# Reading mutations in a minibinder for protein yippee-like

The target is protein yippee-like from Ectocarpus.

Target sequence: MPRVLTRFIEEPQVFACANCKTHLSTEGNIESKDFTTQNGRGFLINKLINVTNGPSADRSLRTGMHVCQDVYCVTCDTNVGWKYIKAFNQTERYKVGNFVLDAVKVINYHWESVD

Starting minibinder: SDEEIFKIFEEILEELLKEFAKNVTKEGQMKIERIIYLAYQVLGPTEEVEELEEKVQKKVKEIIKEKKEEEKKEKEKQ

All structures and binding outcomes here are computational predictions, with no measurements behind them.

## 1. Positions 37, 40 and 41

The first design has serine in place of the binder's Tyr37, aspartate in place of Tyr40 and tryptophan in place of Gln41. Tyr37 lies against target Phe8, Thr22 and His23, hydrogen bonding to Thr6 and the backbones of Arg7 and His23. Tyr40 meets target Lys21, and Gln41 bonds to Thr6 and Thr22.

Predicted affinity decreases sharply, and no reliable complex emerges. Together, the mutations probably dismantle helix 2's hydrogen-bond network.

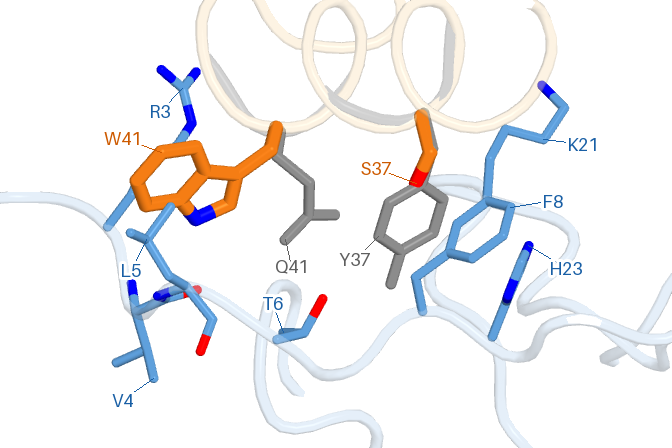
Ser37 and Trp41 overlaid on the parent pose near target Thr6, Phe8 and His23, with old side chains gray, new ones orange and target residues blue. The close-ups each come from a single predicted structure, whose polar contacts are dashed; the description keeps to bonds found in a majority of the models.

## 2. Positions 30, 33 and 56

Serine replaces Met30, which contacts target Phe8 and Glu10. Methionine replaces Glu33 and glycine replaces Val56, both neighbors of target Trp111.

The combination is predicted to be tolerated. Ser30 and Gly56 only graze the target, but Met33 reaches its Phe8, Pro12 and Trp111, perhaps compensating with nonpolar contact.

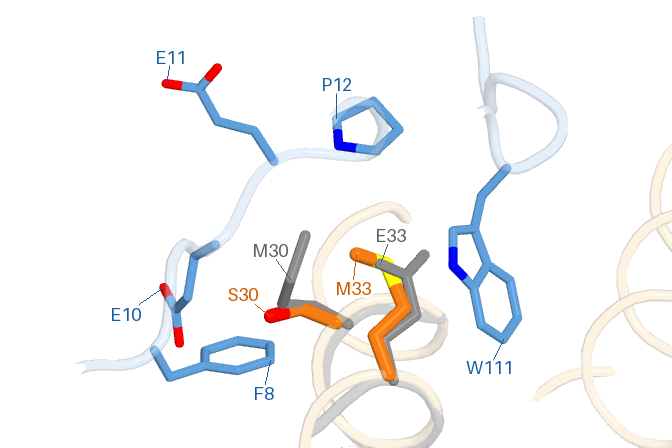
Met33 and Ser30 with target Phe8, Glu10, Pro12 and Trp111.

## 3. Positions 37, 57 and 68

Aspartate stands in place of the extensively bonded Tyr37. On helix 3, isoleucine replaces Gln57, beside target Trp111, and glutamate replaces Lys68, which skims target Glu112 to Val114.

This is a far poorer predicted binder, with no dependable placement. A short, charged aspartate plausibly cannot fill the tyrosine's site.

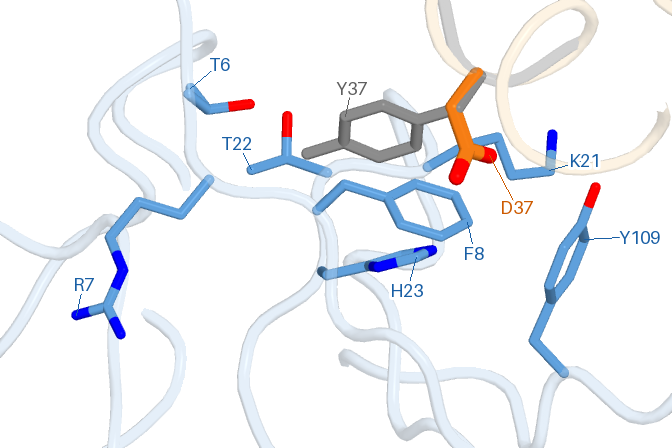
Asp37 overlaid on the parent pose near target Thr6, Phe8 and His23.

## 4. Positions 24, 30 and 41

Methionine replaces Val24, a loop residue touching target Val114. Arginine replaces Met30, near target Phe8 and Glu10, and tryptophan replaces Gln41, the partner of target Thr6 and Thr22.

The modelled interaction gets much weaker. Met24 keeps its contact, but Arg30 loses target Phe8, and Trp41 turns toward target Arg3, Val4 and Leu5. These new contacts may be poor substitutes for glutamine's hydrogen bonds.

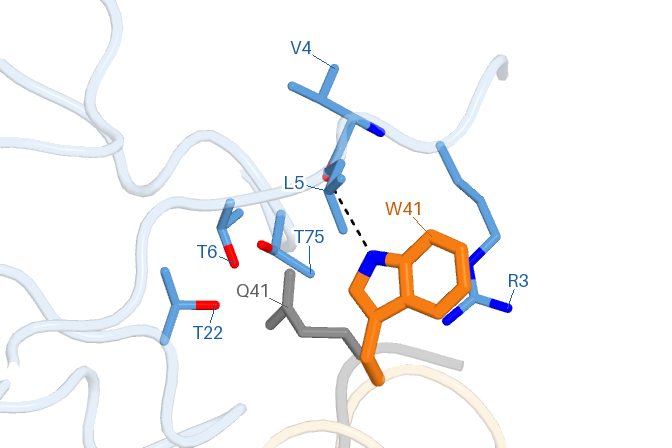
Trp41 with target Arg3, Val4, Leu5 and Thr6.

## 5. Positions 20, 37 and 68

Here tyrosine replaces Phe20, which rests against target Val114 from helix 1. Methionine replaces Tyr37, beside target Phe8 and His23, and glutamate again replaces the peripheral Lys68.

The set is predicted to be severely damaging, leaving the binding mode uncertain. Methionine supplies neither ring nor hydroxyl, making position 37 the likeliest cause.

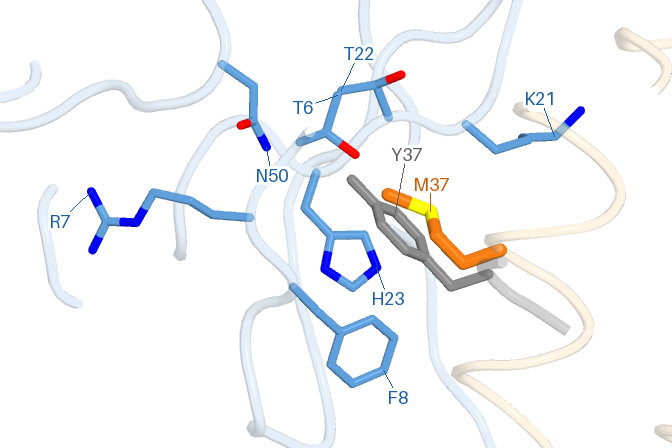
Met37 with target Thr6, Phe8 and His23.

## 6. Positions 33, 37 and 40

This design puts alanine in place of Glu33, phenylalanine in place of Tyr37 and lysine in place of Tyr40. The old residues' partners include target Trp111, His23 and Lys21, respectively.

Predicted affinity decreases. Ala33 touches target Phe8 and Trp111, while Lys40 hardly reaches Lys21. Phe37 contacts target Arg7 and Phe8 but makes no hydrogen bonds, suggesting that the hydroxyl matters.

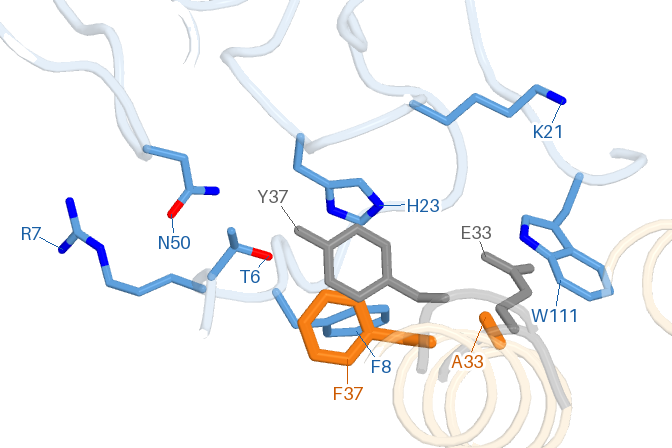
Phe37 and Ala33 with target Arg7, Phe8 and Trp111.

## 7. Positions 61 and 64

Glutamate replaces Lys61 and serine replaces Ile64. Both originals touch target Glu112, and Ile64 also meets Val114.

Predicted affinity is essentially unchanged. Glu61 makes no lasting contact and Ser64 merely brushes target Val114, so this stretch of helix 3 seems to contribute little.

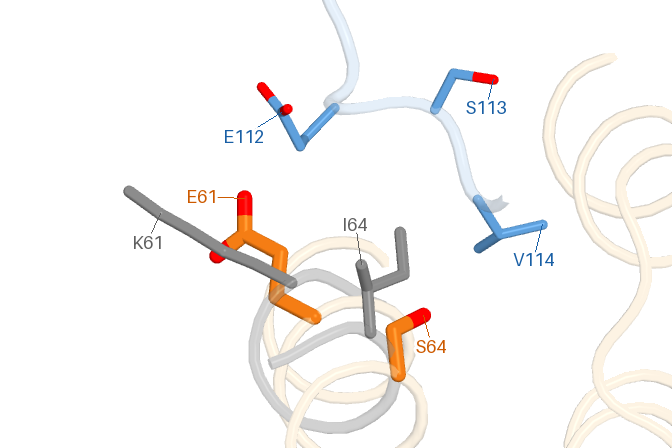
Ser64 and Glu61 with target Glu112, Ser113 and Val114.

## 8. Positions 57 and 68

Methionine goes in place of Gln57, next to target Trp111, and glycine in place of the loosely engaged Lys68.

The modelled interaction holds steady. Neither newcomer consistently touches the target, and the binder's Ile32 and Ile36 leave target Trp111. Some contacts around this tryptophan appear dispensable.

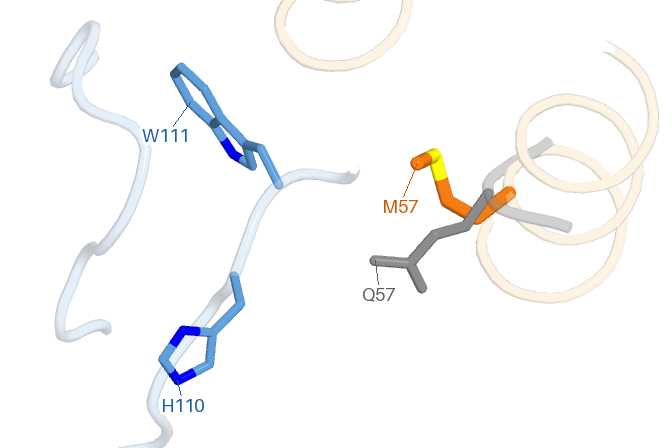
Met57 with target His110 and Trp111.

## 9. Positions 40 and 61

Glycine replaces Tyr40, which lies along target Lys21, and glutamine replaces Lys61, beside target Glu112.

The result is a poorer predicted binder. Gln61 gains a hydrogen bond to the backbone of target Glu112, but Gly40 loses contact. Since position 61 tolerated change earlier, the lost ring or glycine's low helix propensity is more likely responsible.

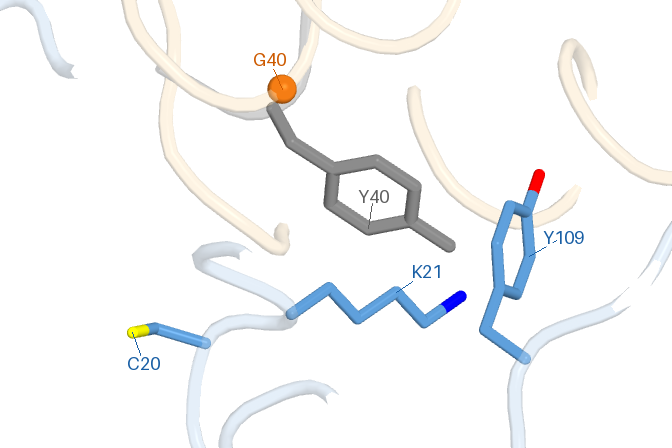
Gly40 with target Cys20, Lys21 and Tyr109.

## 10. Positions 8 and 29

Glutamate replaces Ile8, which has no regular target contact. Asparagine replaces Gln29, which opens helix 2's contacts by bonding to the backbones of target Glu112 and Val114.

Predicted affinity increases, and this becomes the parent sequence. Glu8 stays clear of the target, and Asn29 keeps only the Glu112 bond. The contacts do not explain the gain.

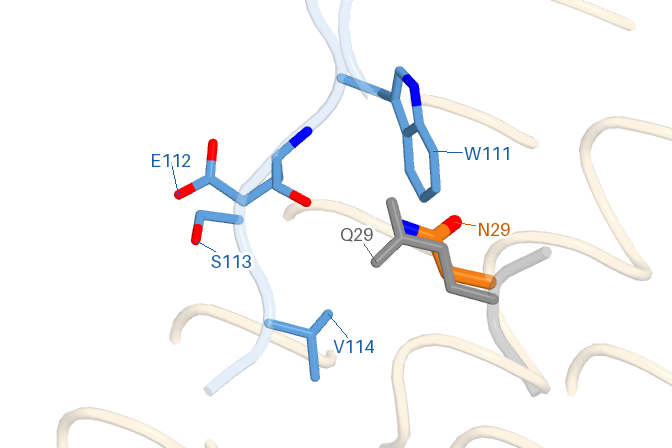
Asn29 with target Trp111, Glu112 and Val114.

## 11. Positions 30 and 50

Aspartate takes the place of Met30, now touching target Phe8, Glu10 and Trp111. Lysine replaces helix 3's Glu50, which forms a salt bridge with target Lys21.

The pair is predicted to be highly damaging, and no convincing complex forms. Repulsion is plausible at both sites: Asp30 would face target Glu10, and Lys50 target Lys21.

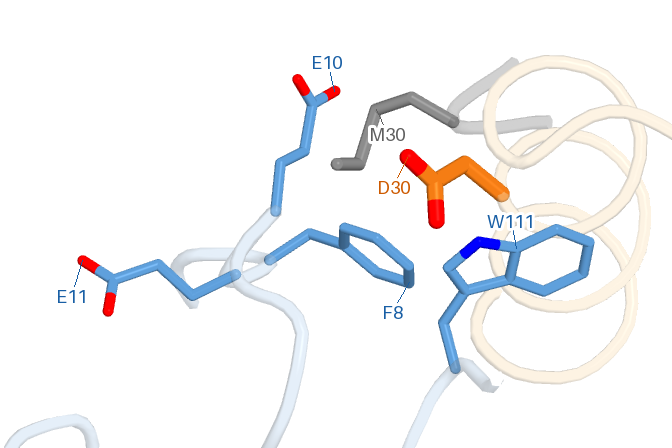
Asp30 with target Phe8, Glu10 and Glu11.

## 12. Positions 37 and 50

Phenylalanine replaces Tyr37, hydrogen bonded to target Thr6 and His23, and glutamine replaces Glu50, paired with target Lys21.

The modelled interaction becomes far weaker, with no trustworthy pose. Both mutations roughly preserve shape, so the missing hydroxyl, charge or both probably matter.

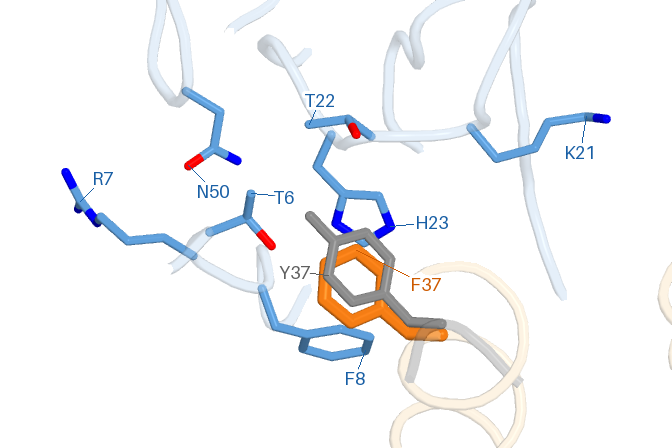
Phe37 with target Thr6, Phe8 and His23.

## 13. Positions 30 and 33

The design has tyrosine in place of Met30 and methionine in place of Glu33. Both originals contact target Phe8 and Trp111, and Met30 also touches Glu10.

It is a better predicted binder and becomes the parent sequence. Tyr30 lies against target Glu10 and Glu11, while Met33 meets Phe8 and Trp111. Methionine likely suits these aromatics better than a charged glutamate, although neither mutation is tested alone.

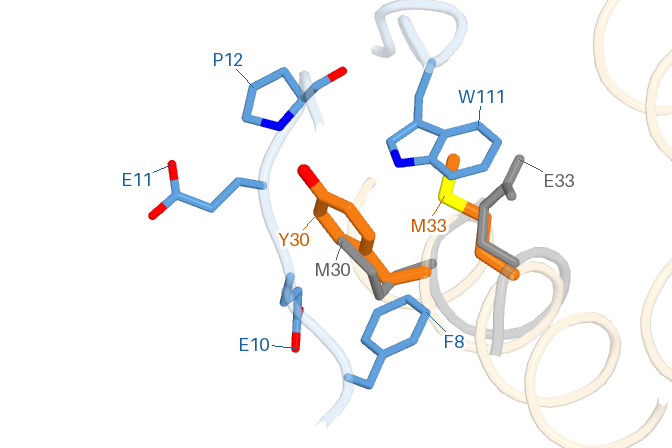
Tyr30 and Met33 with target Phe8, Glu10, Glu11 and Trp111.

## 14. Positions 40 and 68

Aspartate replaces Tyr40, against target Lys21, and proline replaces Lys68, which grazes target Ser113 and Asp115.

Predicted affinity decreases. Asp40 scarcely reaches target Lys21, whose salt bridge shifts from the binder's Glu50 to Glu53. Opposite charge apparently cannot replace the ring, though Pro68, which makes no stable contact, may also distort helix 3.

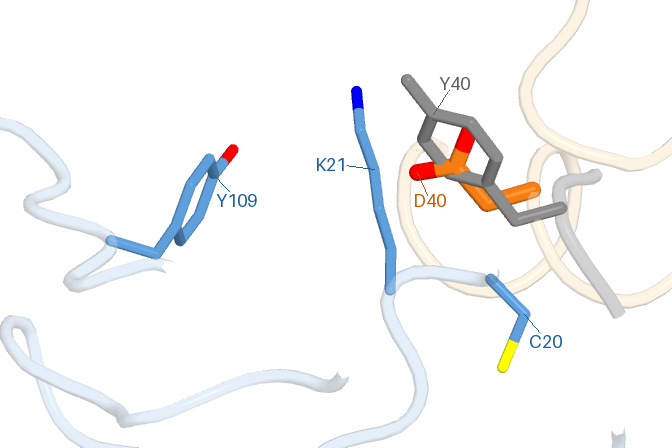
Asp40 with target Cys20, Lys21 and Tyr109.

## 15. Positions 34 and 41

Lysine replaces Arg34, which touches target Phe8 and pairs with Glu10. Arginine replaces Gln41, bonded to target Arg3, Thr6 and Thr22.

A much poorer predicted binder results. Lys34 preserves the salt bridge. Arg41 bonds to target Thr22 and the Cys20 backbone but loses Arg3 and Thr6, suggesting that this site fits glutamine better than larger residues.

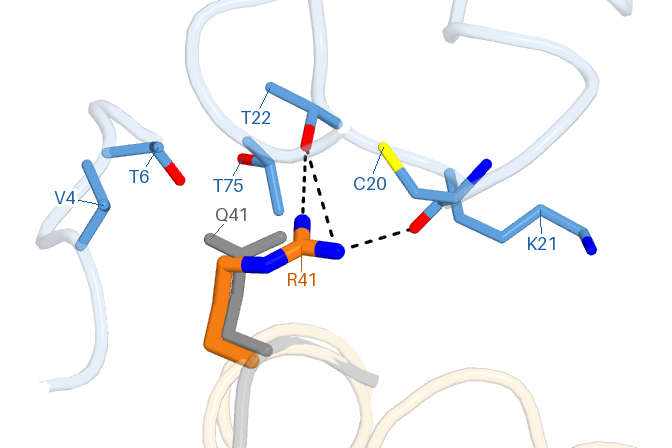
Arg41 with target Thr6, Cys20 and Thr22.

## 16. Positions 30 and 34

Arginine goes in place of Tyr30, beside target Glu10 and Glu11, and phenylalanine in place of Arg34, the salt-bridge partner of Glu10.

The modelled interaction gets weaker. Arg30 takes over the salt bridge but misses target Glu11, while Phe34 retains Phe8. Ring and charge seem not to be interchangeable between these positions.

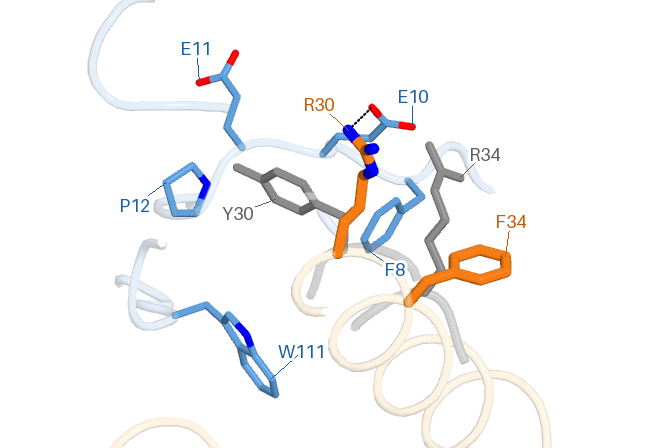
Arg30 and Phe34 with target Phe8, Glu10 and Glu11.

## 17. Positions 26, 33 and 50

Leucine replaces Lys26, near target Val114. Isoleucine replaces both Met33, against target Phe8 and Trp111, and Glu50, paired with target Lys21.

Predicted affinity falls steeply. Leu26 meets target Trp111, Ile33 keeps only Phe8, and Ile50 disengages. The lost salt bridge is a likely contributor, as in designs 11 and 12.

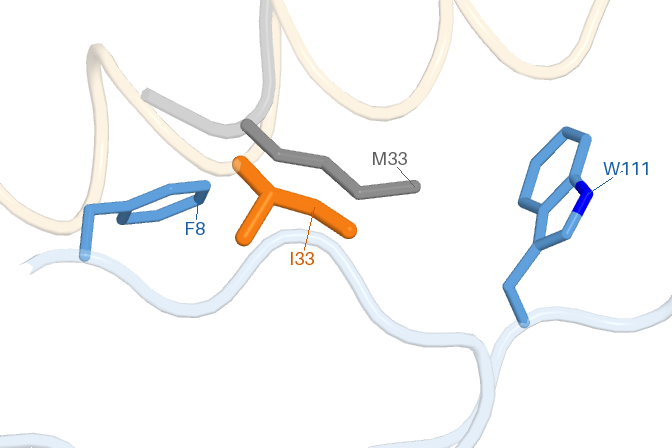
Ile33 with target Phe8 and Trp111.

## 18. Positions 38, 42 and 57

Glutamate replaces Leu38, which has no consistent partner. Isoleucine replaces Val42, whose backbone bonds to target Arg3, and lysine replaces Gln57, beside target Trp111.

These mutations are predicted to be advantageous and enter the parent sequence. Glu38 touches target Val4, Ile42 meets Pro2 and Val4, and Lys57 adds a hydrogen bond to the His110 backbone. The binder's Glu8 and Phe9 also reach target Met1. Broader contact with the target's N-terminus and the added bond may both help.

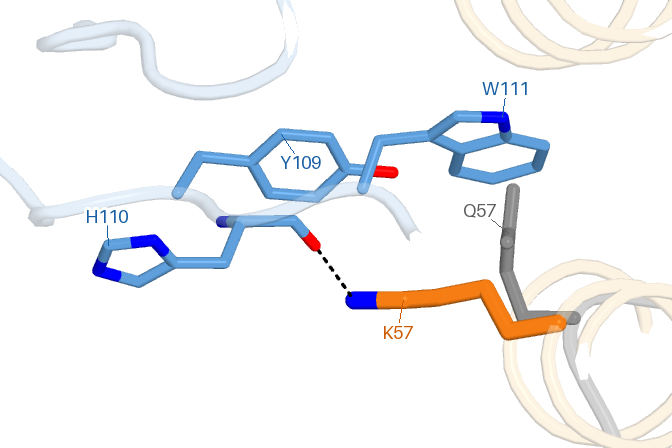
Lys57 with target Tyr109, His110 and Trp111.

## 19. Positions 8, 30 and 33

Valine replaces Glu8, against target Met1, and histidine replaces Tyr30, against target Glu10 and Glu11. Isoleucine replaces Met33, which now spans target Phe8, Tyr109 and Trp111.

Predicted affinity decreases greatly. Val8 loses contact, His30 only skims target Glu10, and Ile33 misses Tyr109. Branched isoleucine may lack methionine's reach, but all three mutations could contribute.

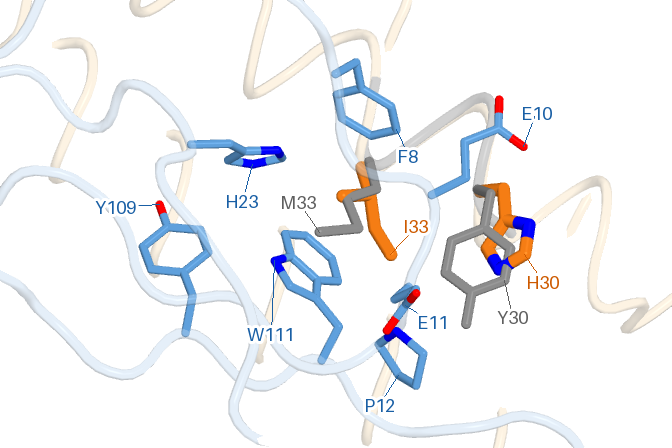
Ile33 and His30 with target Phe8, Glu10, Tyr109 and Trp111.

## What the predictions favor

Design 18 is the best overall, a far better predicted binder than the start, with a confidently modelled interface. It carries Glu8, Asn29, Tyr30, Met33, Glu38, Ile42 and Lys57.

Final sequence: SDEEIFKEFEEILEELLKEFAKNVTKEGNYKIMRIIYEAYQILGPTEEVEELEEKVKKKVKEIIKEKKEEEKKEKEKQ

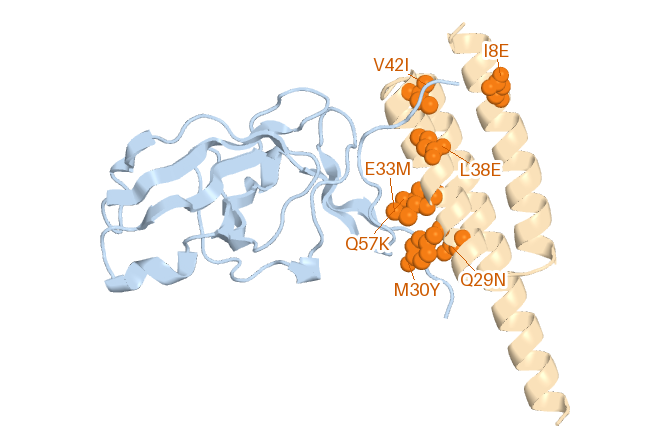
The final complex, with the target pale blue, the binder pale orange and side chains that differ from the start as orange spheres.

Because mutations come in groups, single-position preferences remain inferences. Helix 2 appears to carry the interface. The predictions favor Tyr37, with its ring against target Phe8 and its hydrogen bonds, Gln41 for target Thr6 and Thr22, and aromatic Tyr40 plus acidic Glu50 for target Lys21. Every design changing one of these is a poorer predicted binder.

Around that core, they favor flexible, nonpolar Met33 against the target's aromatics, Tyr30 along target Glu10 and Glu11, Ile42 against the target's N-terminus, and Lys57 reaching the target's His110 backbone. Binder positions 56, 61, 64 and 68 look more permissive. The predictions argue against removing Tyr37's hydroxyl, shrinking position 40, enlarging position 41, putting isoleucine at 33, or placing like charges opposite target Glu10 and Lys21.